# Side-chain requirements of a nanobody interface with FlgN

## The starting complex

The starting design is a 124-residue nanobody modelled against a largely helical surface of FlgN from Proteinivoraceae.

Target sequence: MREIYIKKMAENLKEQTKGYKELLKYSEEKRAALVLAKMEALDSIIQQEEELIKKLGAFELERLEIQKNLANALNIPHEDLRWENLKNILKKEEQQHLQGITEELRKVIEKIADVNALNKKLLDQSLKMVQLSLNTIAGEEEKIYSKTPKPKGKGGSFLDIKA

Starting nanobody: QVQLVESGGGLVQTGDSLRLSCAASGRTSSIYAMGWFRQAPGKERELVAAINEILRITYYADFAKGRFTISRDNAKNMLYLRMSSLKPEDTAVYYCAASRSFGILTRADEVDYWGQGTQVTVSS

The two are predicted to dock like this:
């Protein structure tokens, strides 16, 4: 029973790693699209990211279920099933396998965090340039009207992996 | 580097509702996982509810399901916990928690940043 859930955990973490590697690829493509101002490509990339995020969310919920089942199979409270406890219970081969998968996953996630931060800056800069252009055009055409305070725009969702 | 400040705690009666708020400030751009933990006297901190912004999923401890709702306002950098049908056993200090992890928070040892906590007392 425990061997089945250890195998399922490894498979789940491998799928998450694969999904996050694909997410990294999209994040880098998004950066290129922002630099080149290719808005149609950007929309397509964002849609692909959204589908991938849904898959990754489902895998994370599945991981929690596998973790509960593994805790039950080991006859320990779910709250006590942490990496430090788990690696002391695992066979050496199982420990090395899971450790390699989790280390690879951690590295991919760190790279995504870096690329996402840069993409947010690039989007913010692009939105500022568009707003400045719109304000210049509007100012020339509406000089005869009384001024109203400009609305403050917020960061857009098309760079934002989060909702 | 990230500061979390809770508010909204207080003394309420059994059956009441209460909304906790958590203001996040500082370098929050790398914070994907957030949640609420609580600590009753003589007990360890335990998960109440968690949310992961990247994965767009939430998770609730069994005692919280159906009574508590976690939510986030990204524009205001606010995290909320709406608690309803409060019971005396919900009496605890409630902590806002944040992590740089891409996974959903379920354990206290996964937390990178804690708030100072806000006391919730539910009278019998």
């Amino acid at each position: 029973m425990r061997e089945i859930y250890i195998k399922k955990m490894a498979e789940n973490l491998k799928e998450q790693t694969k999904g996050y590697k694909e997410l990294l690829k999209y994040s880098e493509e998004k950066r290129a699209a922002l630099v080149l101002a290719k808005m149609e490509a950007l929309d397509s990339i964002i849609q692909q990211e959204e589908e991938l995020i849904k898959k990754l969310g489902a895998f994370e919920l599945e991981r929690l279920e596998i973790q509960k089942n593994l805790a039950n199979a080991l006859n320990i409270p779910h709250e006590d099933l942490r990496w430090e406890n788990l690696k002391n219970i695992l066979k050496k081969e199982e420990q090395q396998h899971l450790q390699g998968i989790t280390e690879e996953l951690r590295k991919v996630i760190e790279k995504i965090a870096d690329v996402n931060a840069l993409n947010k800056k690039l989007l913010d800069q692009s939105l500022k340039m568009v707003q400045l252009s719109l304000n210049t055009i509007a100012g020339e055409e509406e000089k005869i009207y009384s001024k109203t305070p400009k609305p403050k725009g917020k960061g857009g969702s098309f760079l934002d992996i989060k909702a | 580097q990230v500061q979390l400040v809770e508010s909204g705690g207080g003394l309420v009666q059994t059956g009441d509702s209460l909304r906790l708020s958590c203001a996040a400030s500082g370098r929050t751009s790398s914070i994907y996982a957030m949640g609420w933990f609580r600590q009753a006297p003589g007990k360890e901190r335990e998960l109440v509810a968690a949310i992961n912004e990247i994965l767009r999923i939430t998770y609730y401890a069994d005692f919280a399901k159906g009574r508590f709702t976690i939510s986030r306002d990204n524009a205001k950098n606010m995290l909320y916990l709406r608690m309803s049908s409060l019971k005396p056993e919900d009496t605890a200090v409630y902590y806002c928690a944040a992590s740089r992890s891409f996974g959903i928070l379920t354990r206290a040892d996964e937390v990178d940043y804690w708030g100072q906590g806000t006391q919730v007392t539910v009278s019998s």

Residues are numbered sequentially along each chain, not by an antibody scheme. In CDR2, Leu55, Ile57 and Tyr59 cover the target helix from Leu56 to Leu64, while Arg56 forms a salt bridge with target Glu50. In CDR3, Phe102 meets target Ile109, Ile104 and Thr106 rest against target Leu64, and Arg107 and Asp109 reach the target loop at Leu81 and Arg82.

All structures and binding effects described here are computed, not measured. Each variant mutates the parent, the best nanobody so far, and is compared with it.

## The CDR loops against the target helices

Arg56→Pro/Tyr59→Phe scores far below the parent. No reliable pose emerges, so the new contacts are unknown. Proline cannot pair with target Glu50 and constrains the CDR2 backbone, while phenylalanine lacks the tyrosine hydroxyl; either change could contribute.

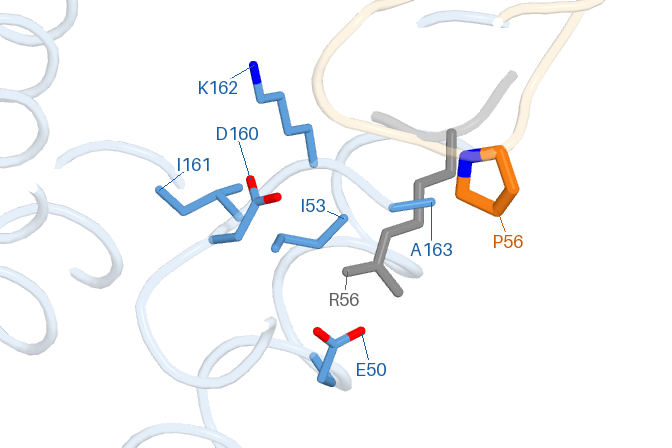
Arg56→Pro, overlaid on the parent's pose near target Glu50 and Ile53, with the old side chain gray, the new one orange and target residues blue. Only one of the repeated predictions is pictured each time, with dashes for its possible hydrogen bonds; the text follows the consensus of the predictions, so the two can differ.

With Tyr59→Glu/Phe102→Tyr, predicted binding is reduced. The pose shifts, although the new residues still meet target Leu64 and Ile109, respectively. Both mutations bring extra polarity to hydrophobic partners, a plausible cost.

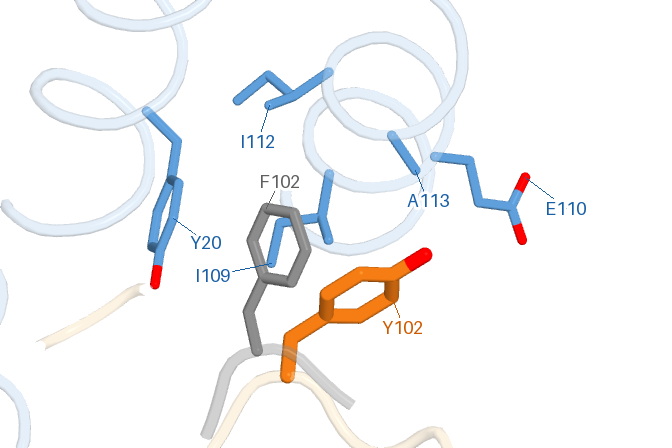
Phe102→Tyr beside target Tyr20, Ile109 and Ile112.

Ser29→His/Ile104→Leu outperforms the parent in silico and replaces it. In CDR1, histidine reaches target Ala113, where serine had no stable partner. Leucine preserves the backbone hydrogen bond to target Glu60 and the packing against Glu60 and Leu64. The pose also moves, separating binder Arg107 from the like charge of target Arg82, so added contact and reduced repulsion may both help.

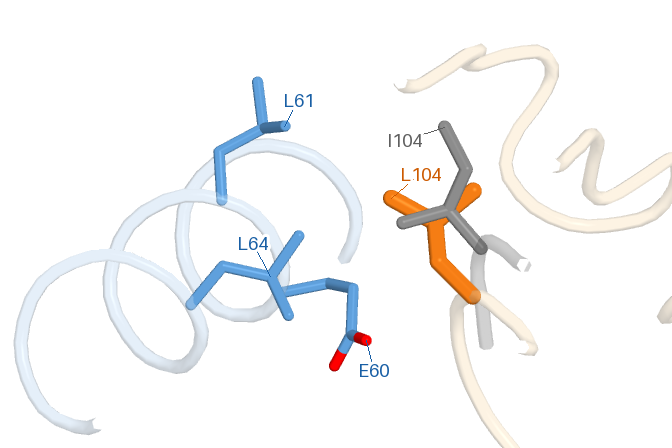
Ile104→Leu beside target Glu60, Leu61 and Leu64.

## CDR3 and the target loop

Predicted affinity falls with Arg100→Glu/Arg107→Gly. Binder Arg100 had grazed target Ile109, while Arg107 lay against target Arg82 and hydrogen-bonded to the Leu81 backbone. Neither replacement maintains a contact.

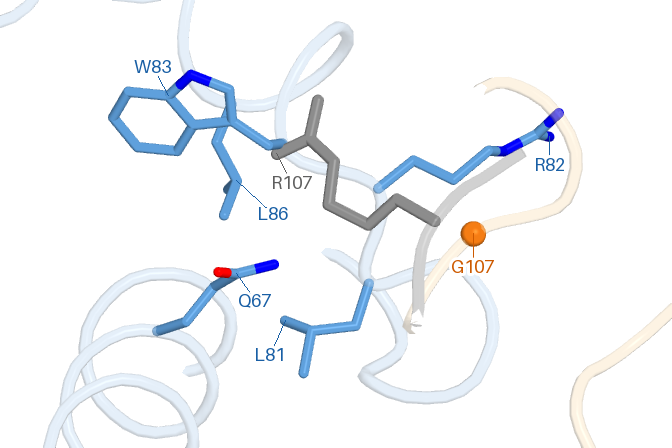
Arg107→Gly beside target Leu81, Arg82 and Trp83.

For Arg107→Gly/Asp109→Gly, predicted binding is essentially unchanged, and the parent stays. Gly107 again loses the loop contacts, and binder position 109 trades marginal contact with target Arg82 and Trp83 for a light touch on Glu84. Arg107 thus appears dispensable, which points to Glu100 in the previous variant, unless Gly109 compensates here.

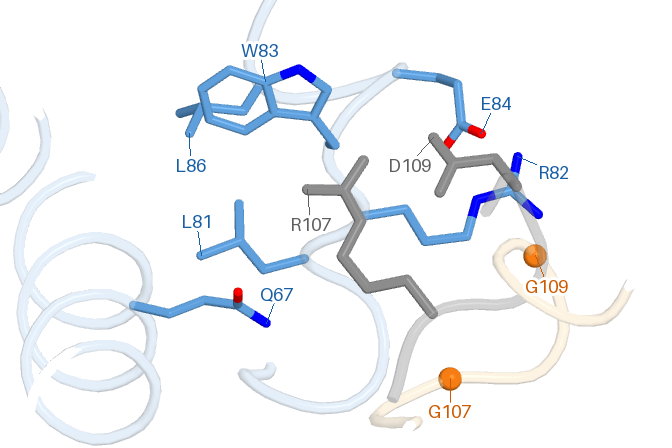
Arg107→Gly/Asp109→Gly beside target Arg82, Trp83 and Glu84.

Leu104→Gly/Arg107→Tyr is expected to reduce affinity sharply. Tyrosine forms hydrogen bonds to target Gln67 and the backbones of His78 and Leu81. Glycine, however, loses the hold on target Glu60 and Leu64, and binder Thr106 leaves Leu64 as the pose shifts. The gains at the loop apparently cannot offset those losses on the helix.

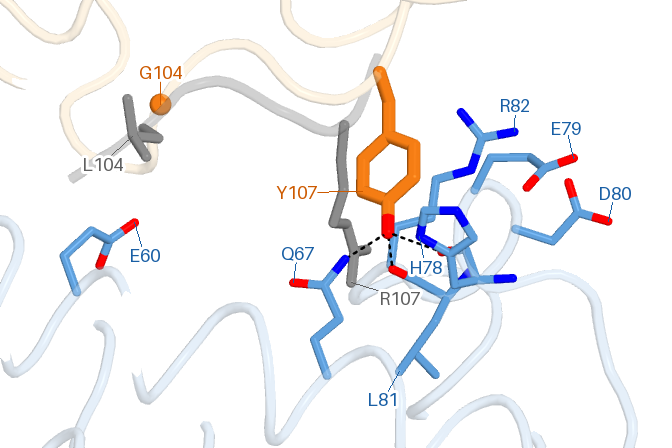
Leu104→Gly/Arg107→Tyr with target Glu60, Gln67, His78 and Leu81.

Phe102→Met/Arg107→Tyr scores level with the parent and is not retained. Binder Phe102 had come to lie among target Leu13, Tyr20, Arg63, Leu105 and Ile109; methionine keeps Tyr20 and Ile109 and adds a backbone hydrogen bond to Tyr20. Tyr107 again engages target Gln67 and the loop. Its tolerance here suggests that Gly104 caused the preceding drop.

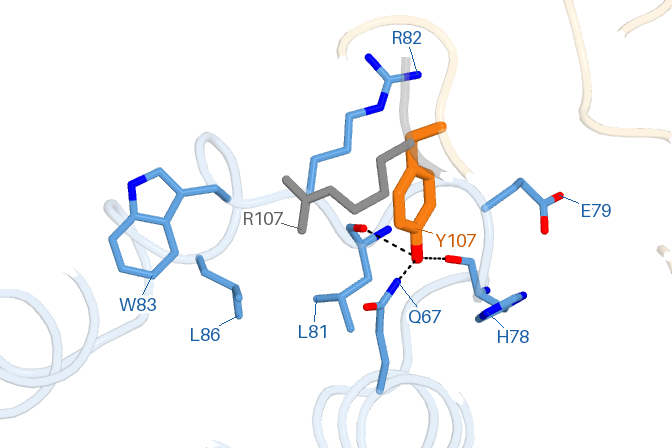
Arg107→Tyr beside target Gln67, Glu79, Leu81 and Arg82.

Predicted affinity rises with Tyr32→Phe/Arg107→Leu, which becomes the parent. Phe32 gives up a hydrogen bond to target Asn116 but adds Ile109 to its contact with Ala113. Leu107 exchanges a backbone hydrogen bond for packing against target Gln67, Leu81 and Arg82, and binder Asp109 now meets target Trp83 and bonds to the Glu84 backbone. An uncharged, nonpolar residue may seat CDR3 more closely, although the two mutations are not separated.

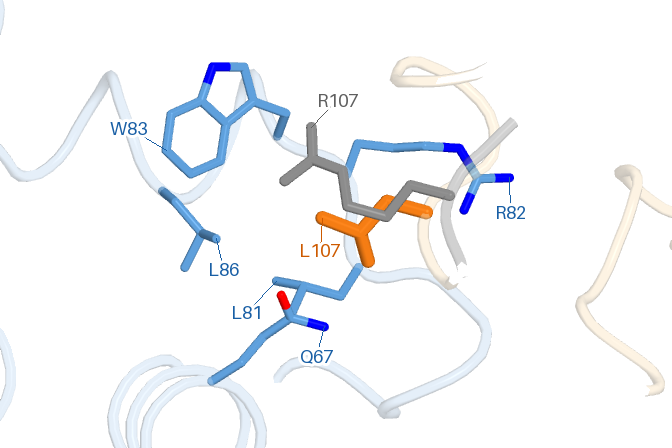
Arg107→Leu beside target Gln67, Leu81, Arg82 and Trp83.

## The surface around target Ile109 and Ala113

Ile54→Phe/Glu110→Leu leaves predicted binding about the same and is not adopted. Binder Ile54 only skimmed the target, whereas phenylalanine presses against target Leu23, Ile53 and Ile112. Leu110 reaches target Trp83, where glutamate had no lasting contact. The contacts do not explain why this extra packing brings no benefit.

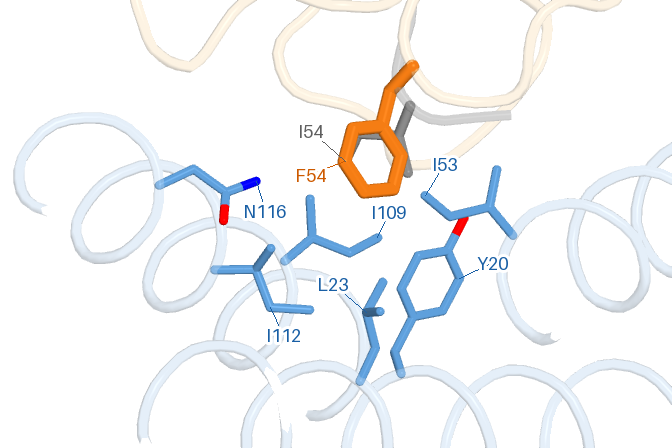
Ile54→Phe among target Leu23, Ile53 and Ile112.

Ser30→Asn/Asp112→Gly underperforms by a wide margin in silico. Binder position 30 still just brushes target Ala113, and position 112 has no stable partner before or after. Elsewhere, binder His29 leaves Ala113 and framework Glu46 approaches the like-charged target Glu79. An indirect effect on loop conformation is possible.

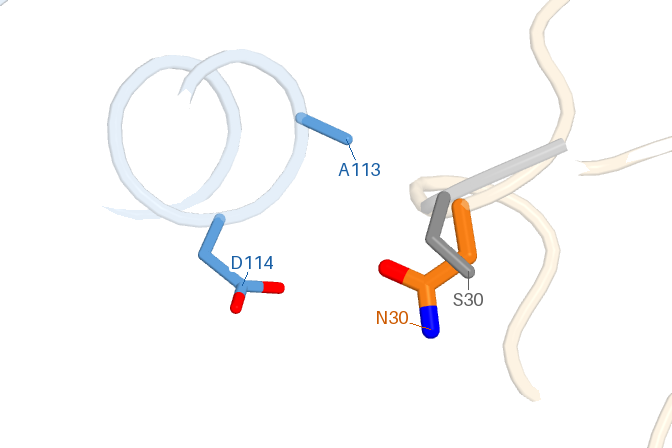
Ser30→Asn beside target Ala113 and Asp114.

With Ser30→Gly/Phe32→Tyr, predicted binding is improved, and the variant is carried forward. The restored tyrosine keeps the ring against target Ile109 and Ala113, which glycine touches only lightly. Binder Ser101 gains contact with target Arg106, and binder Glu110 with target Trp83. Glycine may let CDR1 settle more comfortably, but the hydroxyl could also contribute.

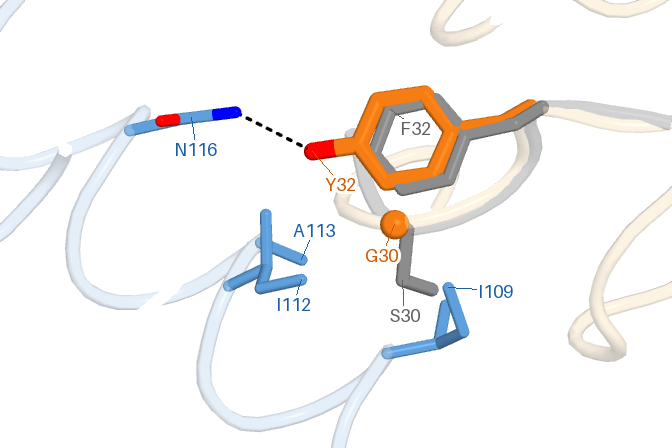
Ser30→Gly/Phe32→Tyr beside target Ile109, Ala113 and Asn116.

Predicted affinity falls steeply with Tyr32→Arg/Phe102→Gly. Arginine still lies against target Ile109 and Ala113, but glycine vacates the pocket lined by target Leu13, Gln16, Tyr20, Arg63, Leu105 and Ile109. Binder Asp112 also loses a salt bridge to target Arg106, and His29 slips off Ala113. The emptied pocket is the likeliest cause, though a charge at position 32 may add to it.

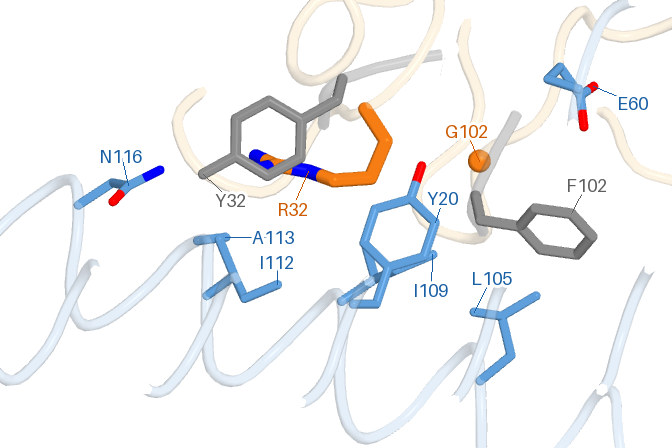
Tyr32→Arg/Phe102→Gly with target Tyr20, Leu105, Ile109 and Ala113.

Ile54→Ser/Arg100→Leu scores well below the parent. Binder Ile54 had lightly touched a hydrophobic patch including target Tyr20, Leu23 and Ile112; serine instead meets target Leu159. Leu100 loses arginine's slight contact with target Arg106 and Ile109. The pose shifts, binder His29 detaches from target Ala113 and Asp114, and Tyr32 from Ile109.

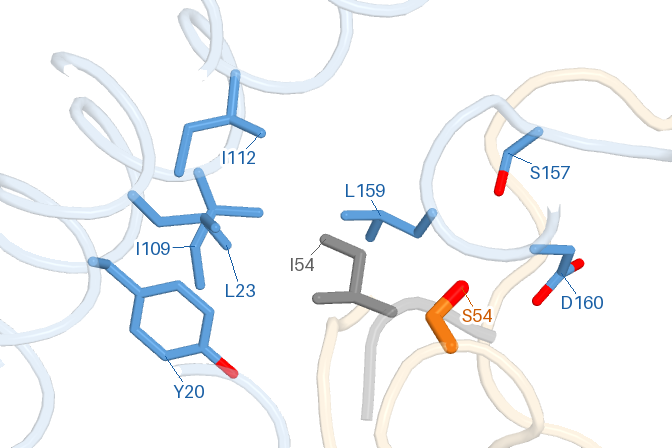
Ile54→Ser with target Tyr20, Leu23, Ile112 and Leu159.

Ile54→Ala/Arg100→Ser is expected to reduce affinity greatly. Alanine retains only a glancing contact with target Ile53, and serine has no stable partner. The pose moves again, taking binder Tyr32 off target Ile109 and Ala113, and a salt bridge from binder Asp109 to target Arg82 does not compensate. Ile54, Arg100 or both may support the loops despite making little direct contact.

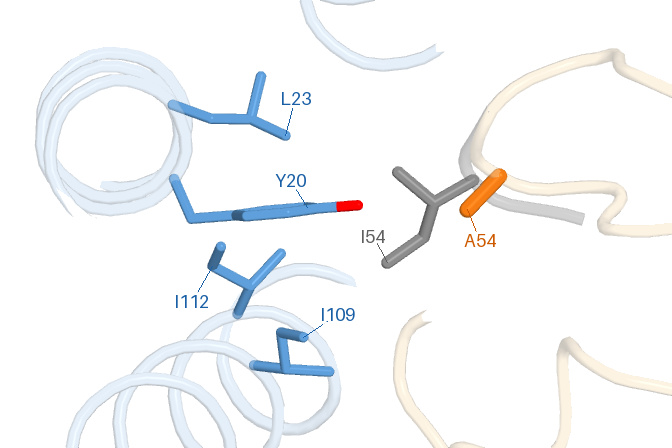
Ile54→Ala beside target Tyr20, Leu23, Ile109 and Ile112.

## CDR3 between the helices and Trp83

With Gly103→Phe/Ala108→Asp, predicted binding is strongly reduced. Phenylalanine reaches target Leu105, whereas glycine had skimmed Tyr20 and Glu60, and aspartate adds a salt bridge to the existing contact with target Arg82. Yet binder His29 loses target Ala113 and Asp114, and Tyr32 loses Ile109. Bulk beside Phe102 may pry CDR1 away, although Asp108 cannot be excluded.

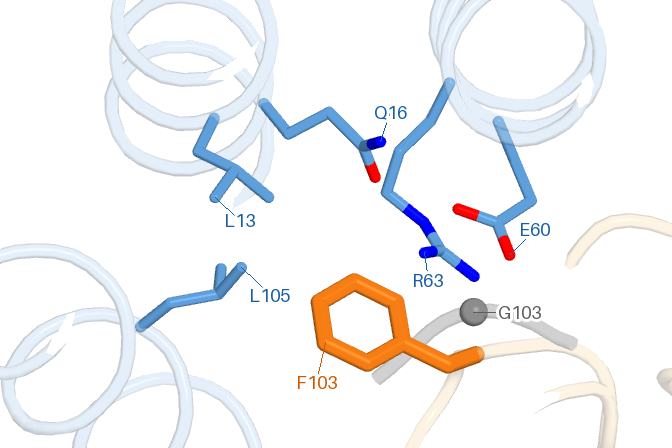
Gly103→Phe among target Leu13, Glu60, Arg63 and Leu105.

Leu107→Thr/Asp109→Gly underperforms in silico. Threonine hardly reaches target Gln67 and Leu81 and loses Trp83. Glycine forfeits aspartate's contacts with target Arg82 and Trp83 and its hydrogen bonds to the Trp83 and Glu84 backbones. Binder Arg45, Ala108 and Glu110 also disengage from this region. Asp109→Gly was tolerated earlier alongside Gly107, when the aspartate was barely engaged, so its value may depend on its neighbours.

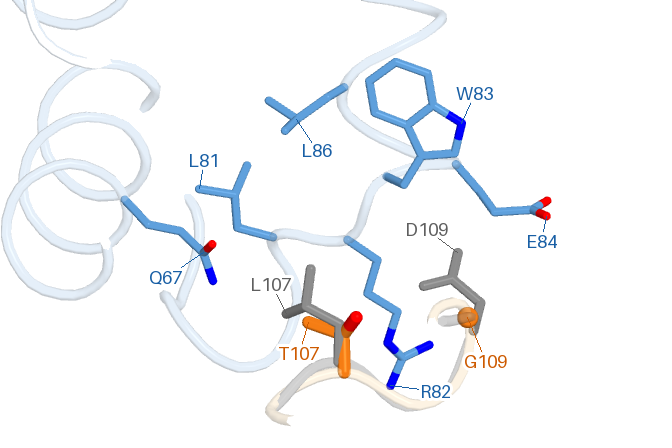
Leu107→Thr/Asp109→Gly beside target Gln67, Leu81, Trp83 and Glu84.

## The resulting interface

The best design carries Ser29→His/Ser30→Gly/Ile104→Leu/Arg107→Leu. It scores far above the starting nanobody, and its interface is predicted with confidence.

Final nanobody: QVQLVESGGGLVQTGDSLRLSCAASGRTHGIYAMGWFRQAPGKERELVAAINEILRITYYADFAKGRFTISRDNAKNMLYLRMSSLKPEDTAVYYCAASRSFGLLTLADEVDYWGQGTQVTVSS

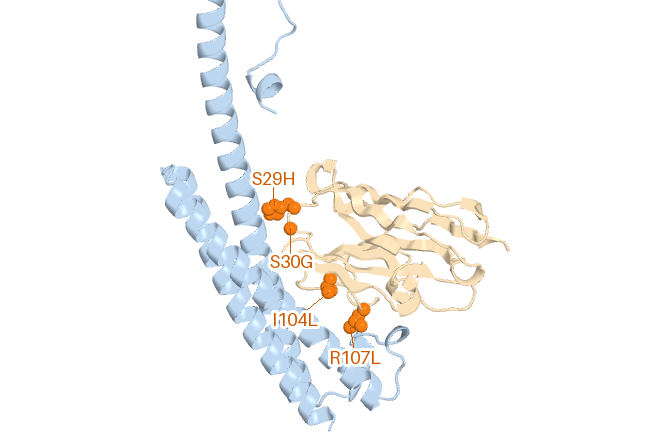
The final complex, with the target pale blue, the binder pale orange and side chains that differ from the start as orange spheres.

Because mutations came in pairs, preferences at single positions remain inferences. At the centre, the predictions favor a large hydrophobic residue at binder position 102, between target Tyr20, Leu105 and Ile109, with glycine beside it at 103. Leucine at 104 suits target Leu64 while its backbone bonds to Glu60. CDR2 covers the same helix with Leu55, Ile57 and Tyr59, and Arg56 pairs with target Glu50.

At one edge, the favored CDR1 offers histidine at 29 to target Ala113 and Asp114, glycine at 30, and an aromatic ring at 32 for target Ile109 and Ala113. At the other, leucine at binder position 107 fits target Gln67, Leu81 and Trp83, while binder Asp109 bonds to the nearby target backbone.

The predictions disfavor variants with glycine at binder positions 102 or 104, bulk at 103, proline at 56 or glutamate at 59. They also caution against shrinking binder Ile54 or replacing Arg100 or Asp112, however peripheral these appear. New salt bridges to target Arg82 bring no net predicted gain when CDR1 loses its hold on the helix.